# A nanobody against rat CD59

An isoleucine on a strand of rat CD59, a complement-regulating glycoprotein, lay where the starting nanobody's framework, CDR2 and CDR3 met. The target was the protein's UPAR/Ly6 domain. All structures here were computed, and every statement about binding derives from those models, with nothing measured.

Target sequence: LRCYNCLDPVSSCKTNSTCSPNLDACLVAVSGKQVYQQCWRFSDCNAKFILSRLEIANVQYRCCQADLCNKSFEDKPNNGAISLLGKT

Starting nanobody: QVQLVESGGGSVQAGGSLRLSCAASGSTSSITGMGWFRQAPGKEREGVAALFWNIGLTYYADSVKGRFTVSLDNAKNTVYLQMNSLKPEDTALYYCAAMVFYYDSVTDEVYFNYWGQGTQVTVSA

In silico complex, binder last:
């Protein structure tokens, strides 16, 4: 799996890398004006772990498992989606 | 690259049954979910049923619970939709969809990356 890997870039993130074997997802996270893009553990794709690991007070995020899928928080598919809330 | 081919659509009277099939081909090893959407004339496309094996979830829309069953044949990379007790309101173009996991925390939604061409289901009164 390859992910974008940038620490709070002012412009678009251009740095990417192959993740370590234990990191099987890509993360893009936003907290205020700060942007985080890195390899991530799929099991840690939740607000609790993201807030604690990045040491931030609030977050909006996306987790994905395709190569280079964490390019921008503004880029998302606009096709069909399924809400996870209330659908267990 | 993933290609999805639907089959099994057709016309049936209310109370009848149909079984839809969708075969996935190409780079299928990264797929983490498959399912079905539908779009009736004048309406937005809606999720009908899906399997998300990477998170261990099965989804059904409230309007189809108890009547439709989604299932997967792992060996064939094929998802099925068994539709029982069909109603005229189920008339729509049914699309197969597949996902490489993509989750958005703002909407709490997962998004499907691959789509079939659709198969028509028509239920007459």
């Amino acid at each position: 799996l390859r992910c974008y890997n940038c620490l709070d870039p002012v412009s678009s993130c251009k740095t990417n890398s192959t993740c370590s074997p234990n990191l099987d997802a890509c993360l893009v996270a936003v907290s205020g004006k700060q942007v985080y893009q890195q390899c991530w553990r799929f099991s840690d794709c939740n607000a609790k772990f993201i807030l604690s690991r990045l040491e931030i007070a609030n977050v909006q995020y996306r987790c994905c498992q395709a190569d280079l899928c964490n390019k921008s928080f503004e880029d998302k598919p606009n096709n069909g989606a399924i809400s996870l809330l209330g659908k267990t | 690259q993933v290609q999805l081919v639907e089959s099994g659509g057709g016309s049936v009277q209310a109370g009848g049954s149909l079984r839809l099939s969708c075969a996935a081909s190409g780079s299928t090893s990264s797929i983490t979910g498959m399912g079905w959407f539908r779009q009736a004339p004048g309406k937005e496309r809606e999720g009908v049923a899906a399997l998300f094996w990477n998170i261990g979830l099965t989804y059904y829309a409230d309007s189809v619970k108890g009547r439709f069953t989604v299932s997967l044949d792992n060996a064939k990379n094929t998802v099925y939709l068994q539709m029982n007790s069909l109603k005229p309101e189920d008339t729509a173009l049914y699309y197969c969809a597949a996902m490489v996991f993509y989750y958005d925390s703002v909407t709490d939604e997962v998004y499907f990356n691959y789509w079939g061409q659709g198969t028509q289901v028509t239920v007459s009164a």

Numbering runs sequentially along each chain and follows no antibody scheme. Each candidate carried substitutions in the nanobody and was compared with the baseline, the best design up to that point.

## CDR3 along the target's strands

The first candidate combined M99T and E109T in CDR3. M99 had no steady contact, while E109 lay against target A81, I82 and S83. Predicted binding was reduced. T99 also stayed clear of the target, and T109 reached only S83. The backbone hydrogen bond to target Q65 passed from binder F101 to V100, suggesting that the loop had slipped.

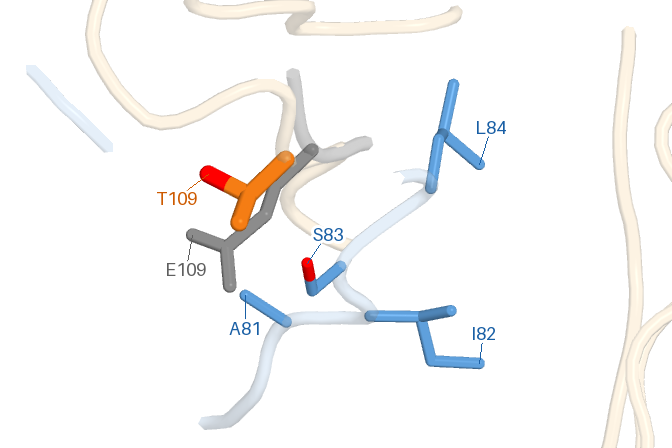
E109T beside target A81, I82, S83 and L84, with the old side chain gray, the new one orange and target residues blue. Here and below, any dashes link polar atoms that lie close in one sampled model; the text goes by what most predictions agree on, which may be fewer bonds.

Next came Y59F in CDR2 with Y102D in CDR3. Y59 touched target I82 and K87; Y102 hydrogen-bonded to target R62 and the D75 backbone and rested on C64, K76 and P77. Predicted binding was unchanged, and the baseline stood. F59 kept I82. D102 formed a salt bridge with R62 as binder D104 lost its own, so one charge pair may simply have replaced another.

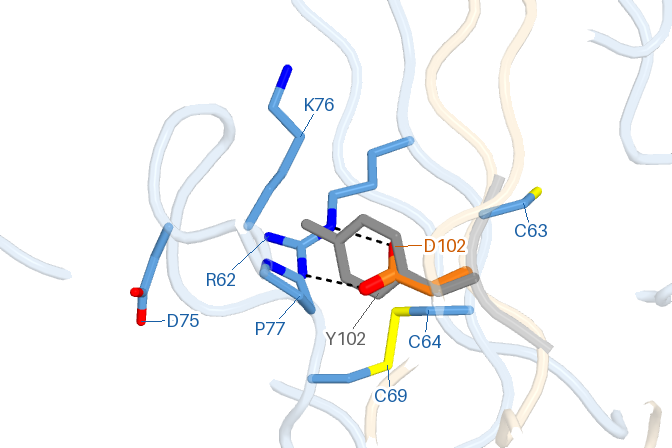
Y102D with target R62, C64, D75, K76 and P77.

F101Y and Y103F added a hydroxyl to one CDR3 ring and removed it from another. F101 sat against target F42, C63 and Q65, and Y103 against Y61 and L84, with backbone hydrogen bonds to Q65 and C63 respectively. The pair was predicted to be advantageous and became the baseline. Both rings kept their partners, so the contacts did not explain the gain.

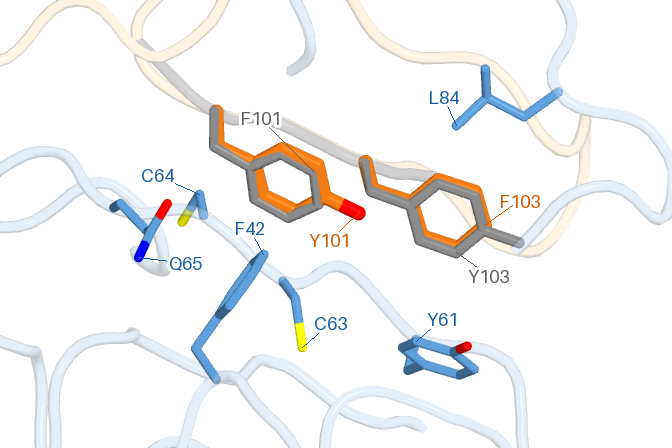
F101Y and Y103F among target F42, Y61, C63, Q65 and L84.

Y102D was then paired with V106S. Y102 again started against target R62, C64, K76 and P77, and V106 against Q60 and F73. This candidate came out ahead in the prediction, and both substitutions were carried forward. D102 took over the R62 salt bridge from binder D104, while S106 kept Q60 and hydrogen-bonded to K76. Binder R45 also bonded to the target N79 backbone. Small acidic and polar groups plausibly suited this basic patch.

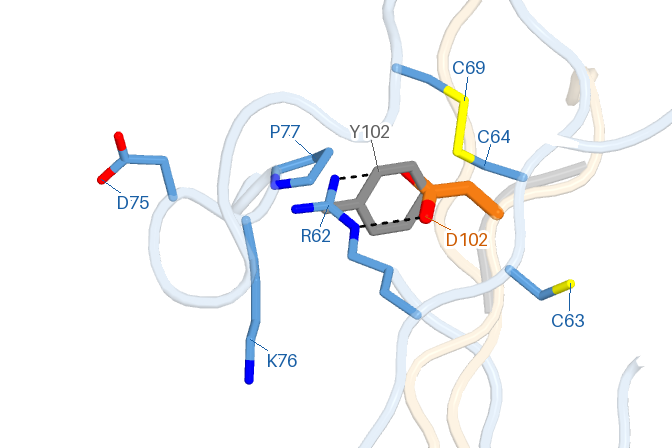
Y102D near target R62, C64 and K76.

## CDR2 and the surface around target I82

I55L in CDR2 accompanied E109T. I55 rested on target F42, and E109 on A81, I82 and S83. The model made this candidate much less likely to bind. L55 only grazed F42 and L84, T109 lost A81, and binder V110 came off I82. Packing seemed looser at both sites, and either substitution could have been responsible.

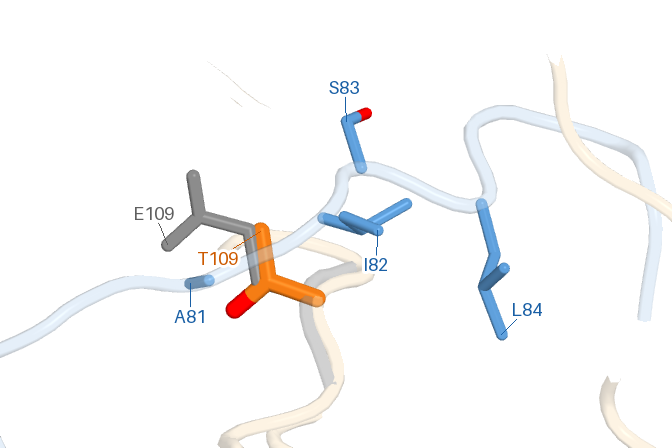
E109T alongside target A81, I82 and S83.

I55V and Y59R changed the CDR2 residues that touched target F42 and I82, respectively. Together they were predicted to be severely damaging. No reliable binding arrangement emerged. A shorter side chain at F42 or a charge beside the nonpolar I82 might have been at fault.

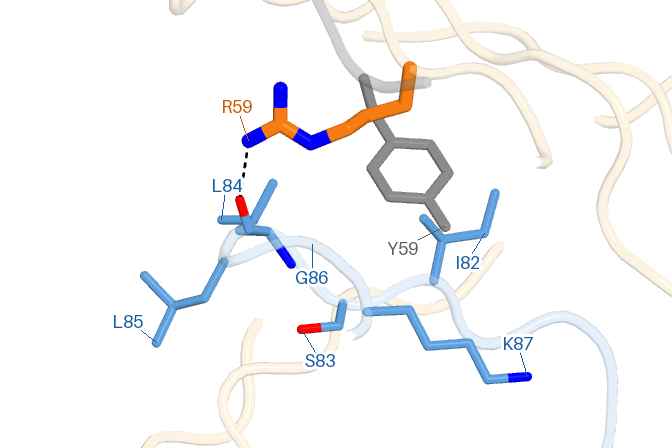
Y59R with the target stretch from I82 to K87.

Y59F on its own removed the hydroxyl from a ring lying on target I82. It was predicted to be tolerated, with no gain, and the baseline kept Y59. F59 held the same contact, suggesting that the hydroxyl contributed little.

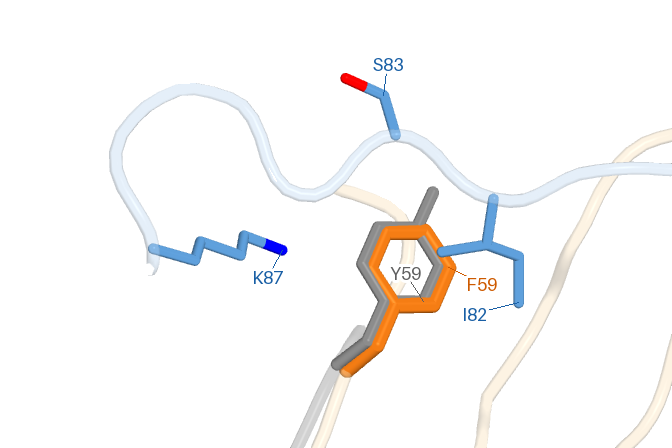
Y59F next to target I82, S83 and K87.

## The basic patch and the backbone pairing

Another candidate joined D104M to F112L in CDR3. D104 formed a salt bridge with target K76; F112 covered I82 and made a backbone hydrogen bond to G80. Predicted binding fell steeply, and the model could not place the nanobody with confidence. Methionine could not pair with a charge and leucine offered less surface than the ring, but their effects were not separable.

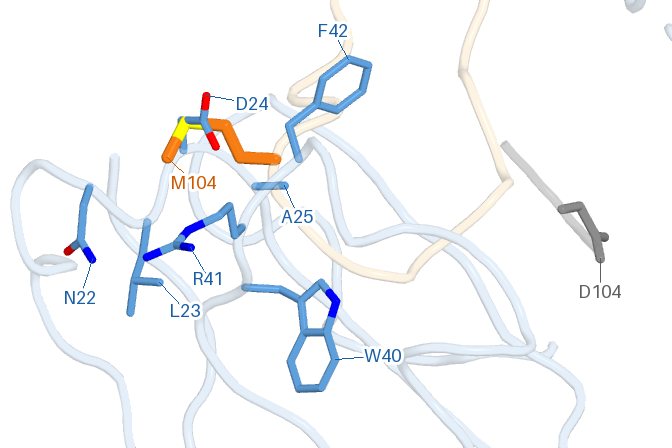
D104M, with the variant laid onto the earlier design's pose, near target D24, W40, R41 and F42.

D102Y restored the starting tyrosine in place of the aspartate that paired with target R62 and touched C64. This substitution alone was predicted to weaken binding greatly. Y102 touched only K76, and the hydrogen bonds from binder S106 to K76 and from binder R45 to target N79 disappeared. The aspartate evidently mattered in this baseline. Because tyrosine had fitted earlier designs, the preference probably depended on neighbours such as S106.

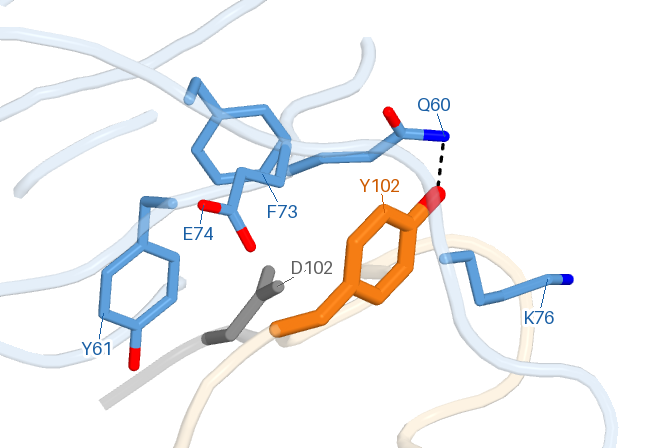
D102Y, with the old binder laid onto the new pose, beside target Q60, Y61, F73 and K76.

V110F and F112L enlarged one CDR3 side chain and shrank another. Both original residues touched target I82, and V110 also met L84; their backbones bonded to I82 and G80 respectively. The candidate came out far behind in the prediction and had no dependable pose. Moving bulk along this closely paired segment may have spoiled its fit.

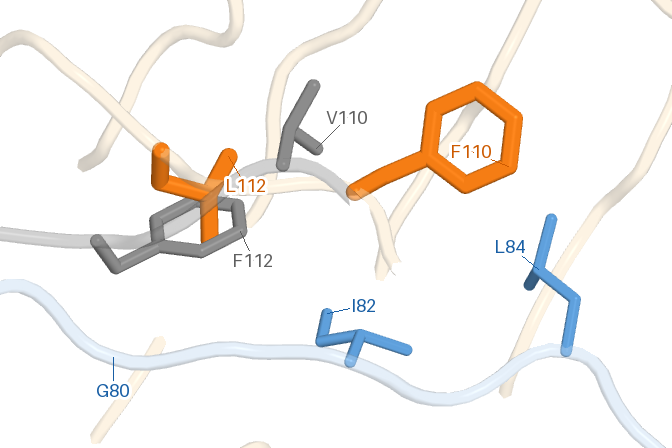
V110F and F112L with target G80, I82 and L84.

N54T in CDR2 was combined with F112M. N54 only brushed target F42 and Q65, while F112 lay on I82 and bonded to G80. Predicted binding was greatly reduced. T54 still skimmed F42 and M112 kept the ring's contacts, leaving little to account for so large a drop.

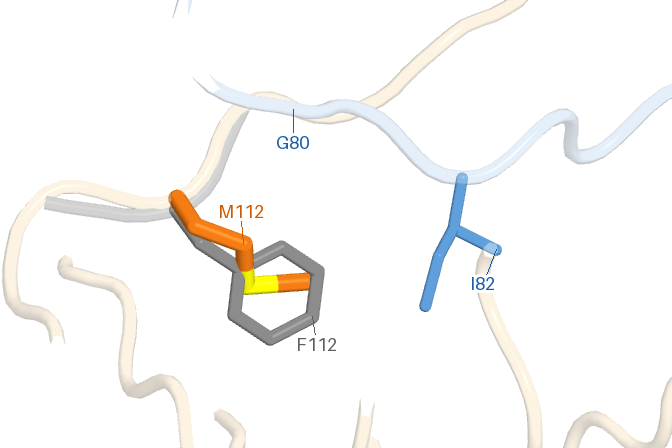
F112M beside target G80 and I82.

S106T and E109F made two CDR3 residues bulkier. S106 touched target Q60 and hydrogen-bonded to K76, and E109 ran along A81, I82 and S83. These substitutions were predicted to be highly damaging, and the complex was too uncertain to read contacts from. Crowding at either position was a possible cause.

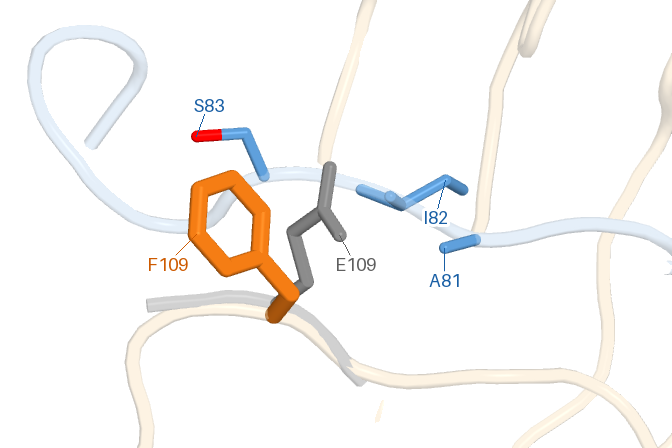
E109F, with the variant laid onto the earlier design's pose, against target A81, I82 and S83.

Y101I and F112W altered rings at opposite ends of the CDR3 contact. Y101 lay against target F42, C63 and Q65, and F112 against I82. By the model, the result was far less likely to bind, with no trustworthy placement. Isoleucine may have lacked the reach of tyrosine, or tryptophan may have been too large.

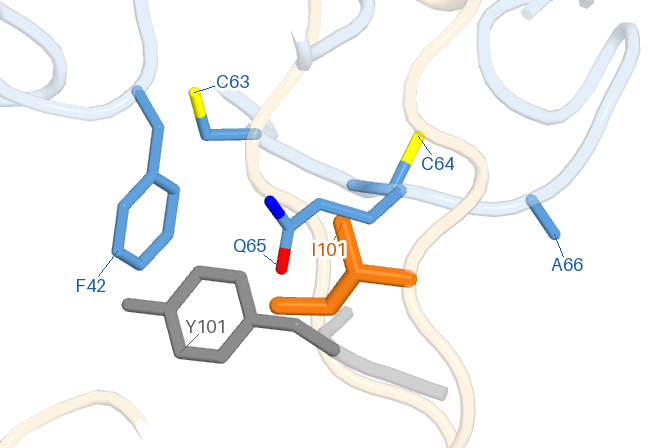
Y101I, with the variant laid onto the earlier design's pose, near target F42, C63 and Q65.

## CDR2 rings and the CDR3 turn

Y59I came with D104Q. Y59 rested on target I82, and D104 paired with K76. The combination was predicted to weaken binding sharply and yielded no convincing pose. Like methionine earlier, glutamine removed the charge at binder position 104, though losing the ring at 59 could equally have mattered.

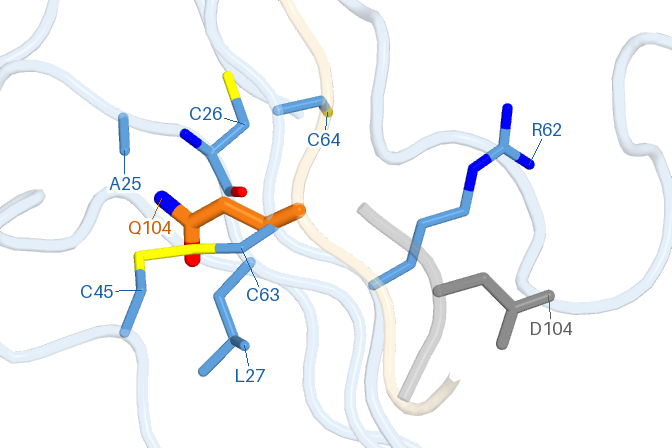
D104Q, with the variant laid onto the earlier design's pose, near target L27, R62, C63 and C64.

Y59N was tried with D108G in CDR3. Y59 touched target I82; D108 touched L85 and bonded to the L84 backbone. This candidate fell behind in the prediction. N59 made only glancing contact with I82 and K87, while G108 kept the backbone bond but lost L85. Both smaller residues probably left less surface buried.

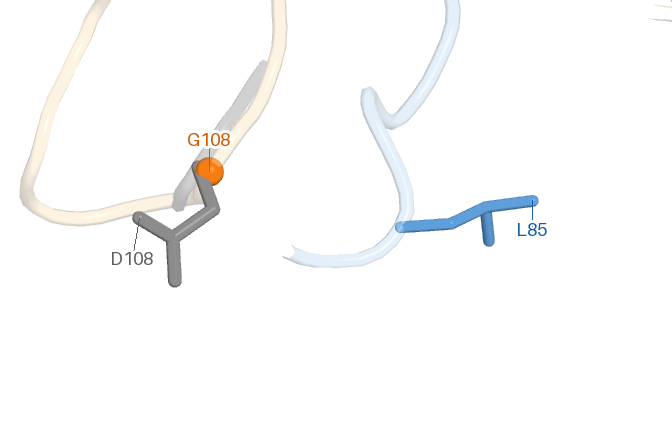
D108G beside target L85.

F52I replaced a CDR2 ring that leaned on target I82. Predicted binding was improved, and this became the baseline. I52 made no steady target contact, so the contacts offered no direct explanation. A smaller side chain may have left its neighbours more room around I82.

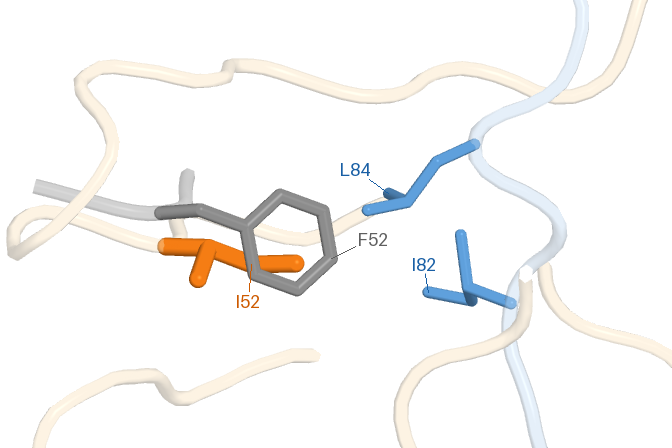
F52I near target I82 and L84.

## The whole interface

The best design carried F52I, F101Y, Y102D, Y103F and V106S. It was predicted to be far more likely to bind than the starting nanobody, and its interface was modelled with confidence.

Final nanobody: QVQLVESGGGSVQAGGSLRLSCAASGSTSSITGMGWFRQAPGKEREGVAALIWNIGLTYYADSVKGRFTVSLDNAKNTVYLQMNSLKPEDTALYYCAAMVYDFDSSTDEVYFNYWGQGTQVTVSA

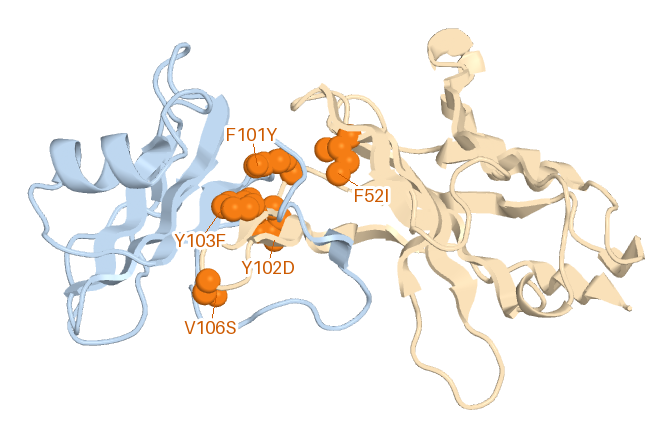
The final complex, with the target pale blue, the binder pale orange and side chains that differ from the start shown as orange spheres.

## What the target wants

The predictions favored a CDR3 that paired its backbone with two stretches of CD59. Binder Y101, F103 and S105 bonded to target Q65, C63 and Y61, while binder D108, V110 and F112 bonded to target L84, I82 and G80. The best design had aromatic rings at 101 and 103, covering target F42, Y61 and L84.

At target R62 and K76, the model preferred small acidic and polar partners: D102, D104 and S106. Of these, only D102 was tested alone, and its benefit appeared to depend on its surroundings.

Around target I82, the predictions favored nonpolar cover from framework F37, V110, F112 and either tyrosine or phenylalanine at 59, with isoleucine preferred over phenylalanine at 52. Replacing I55, D104, E109 or F112, or removing the ring at 59, always accompanied poorer predicted binding. Those changes came only in pairs, so they are ones to avoid provisionally, as their individual costs remained unknown.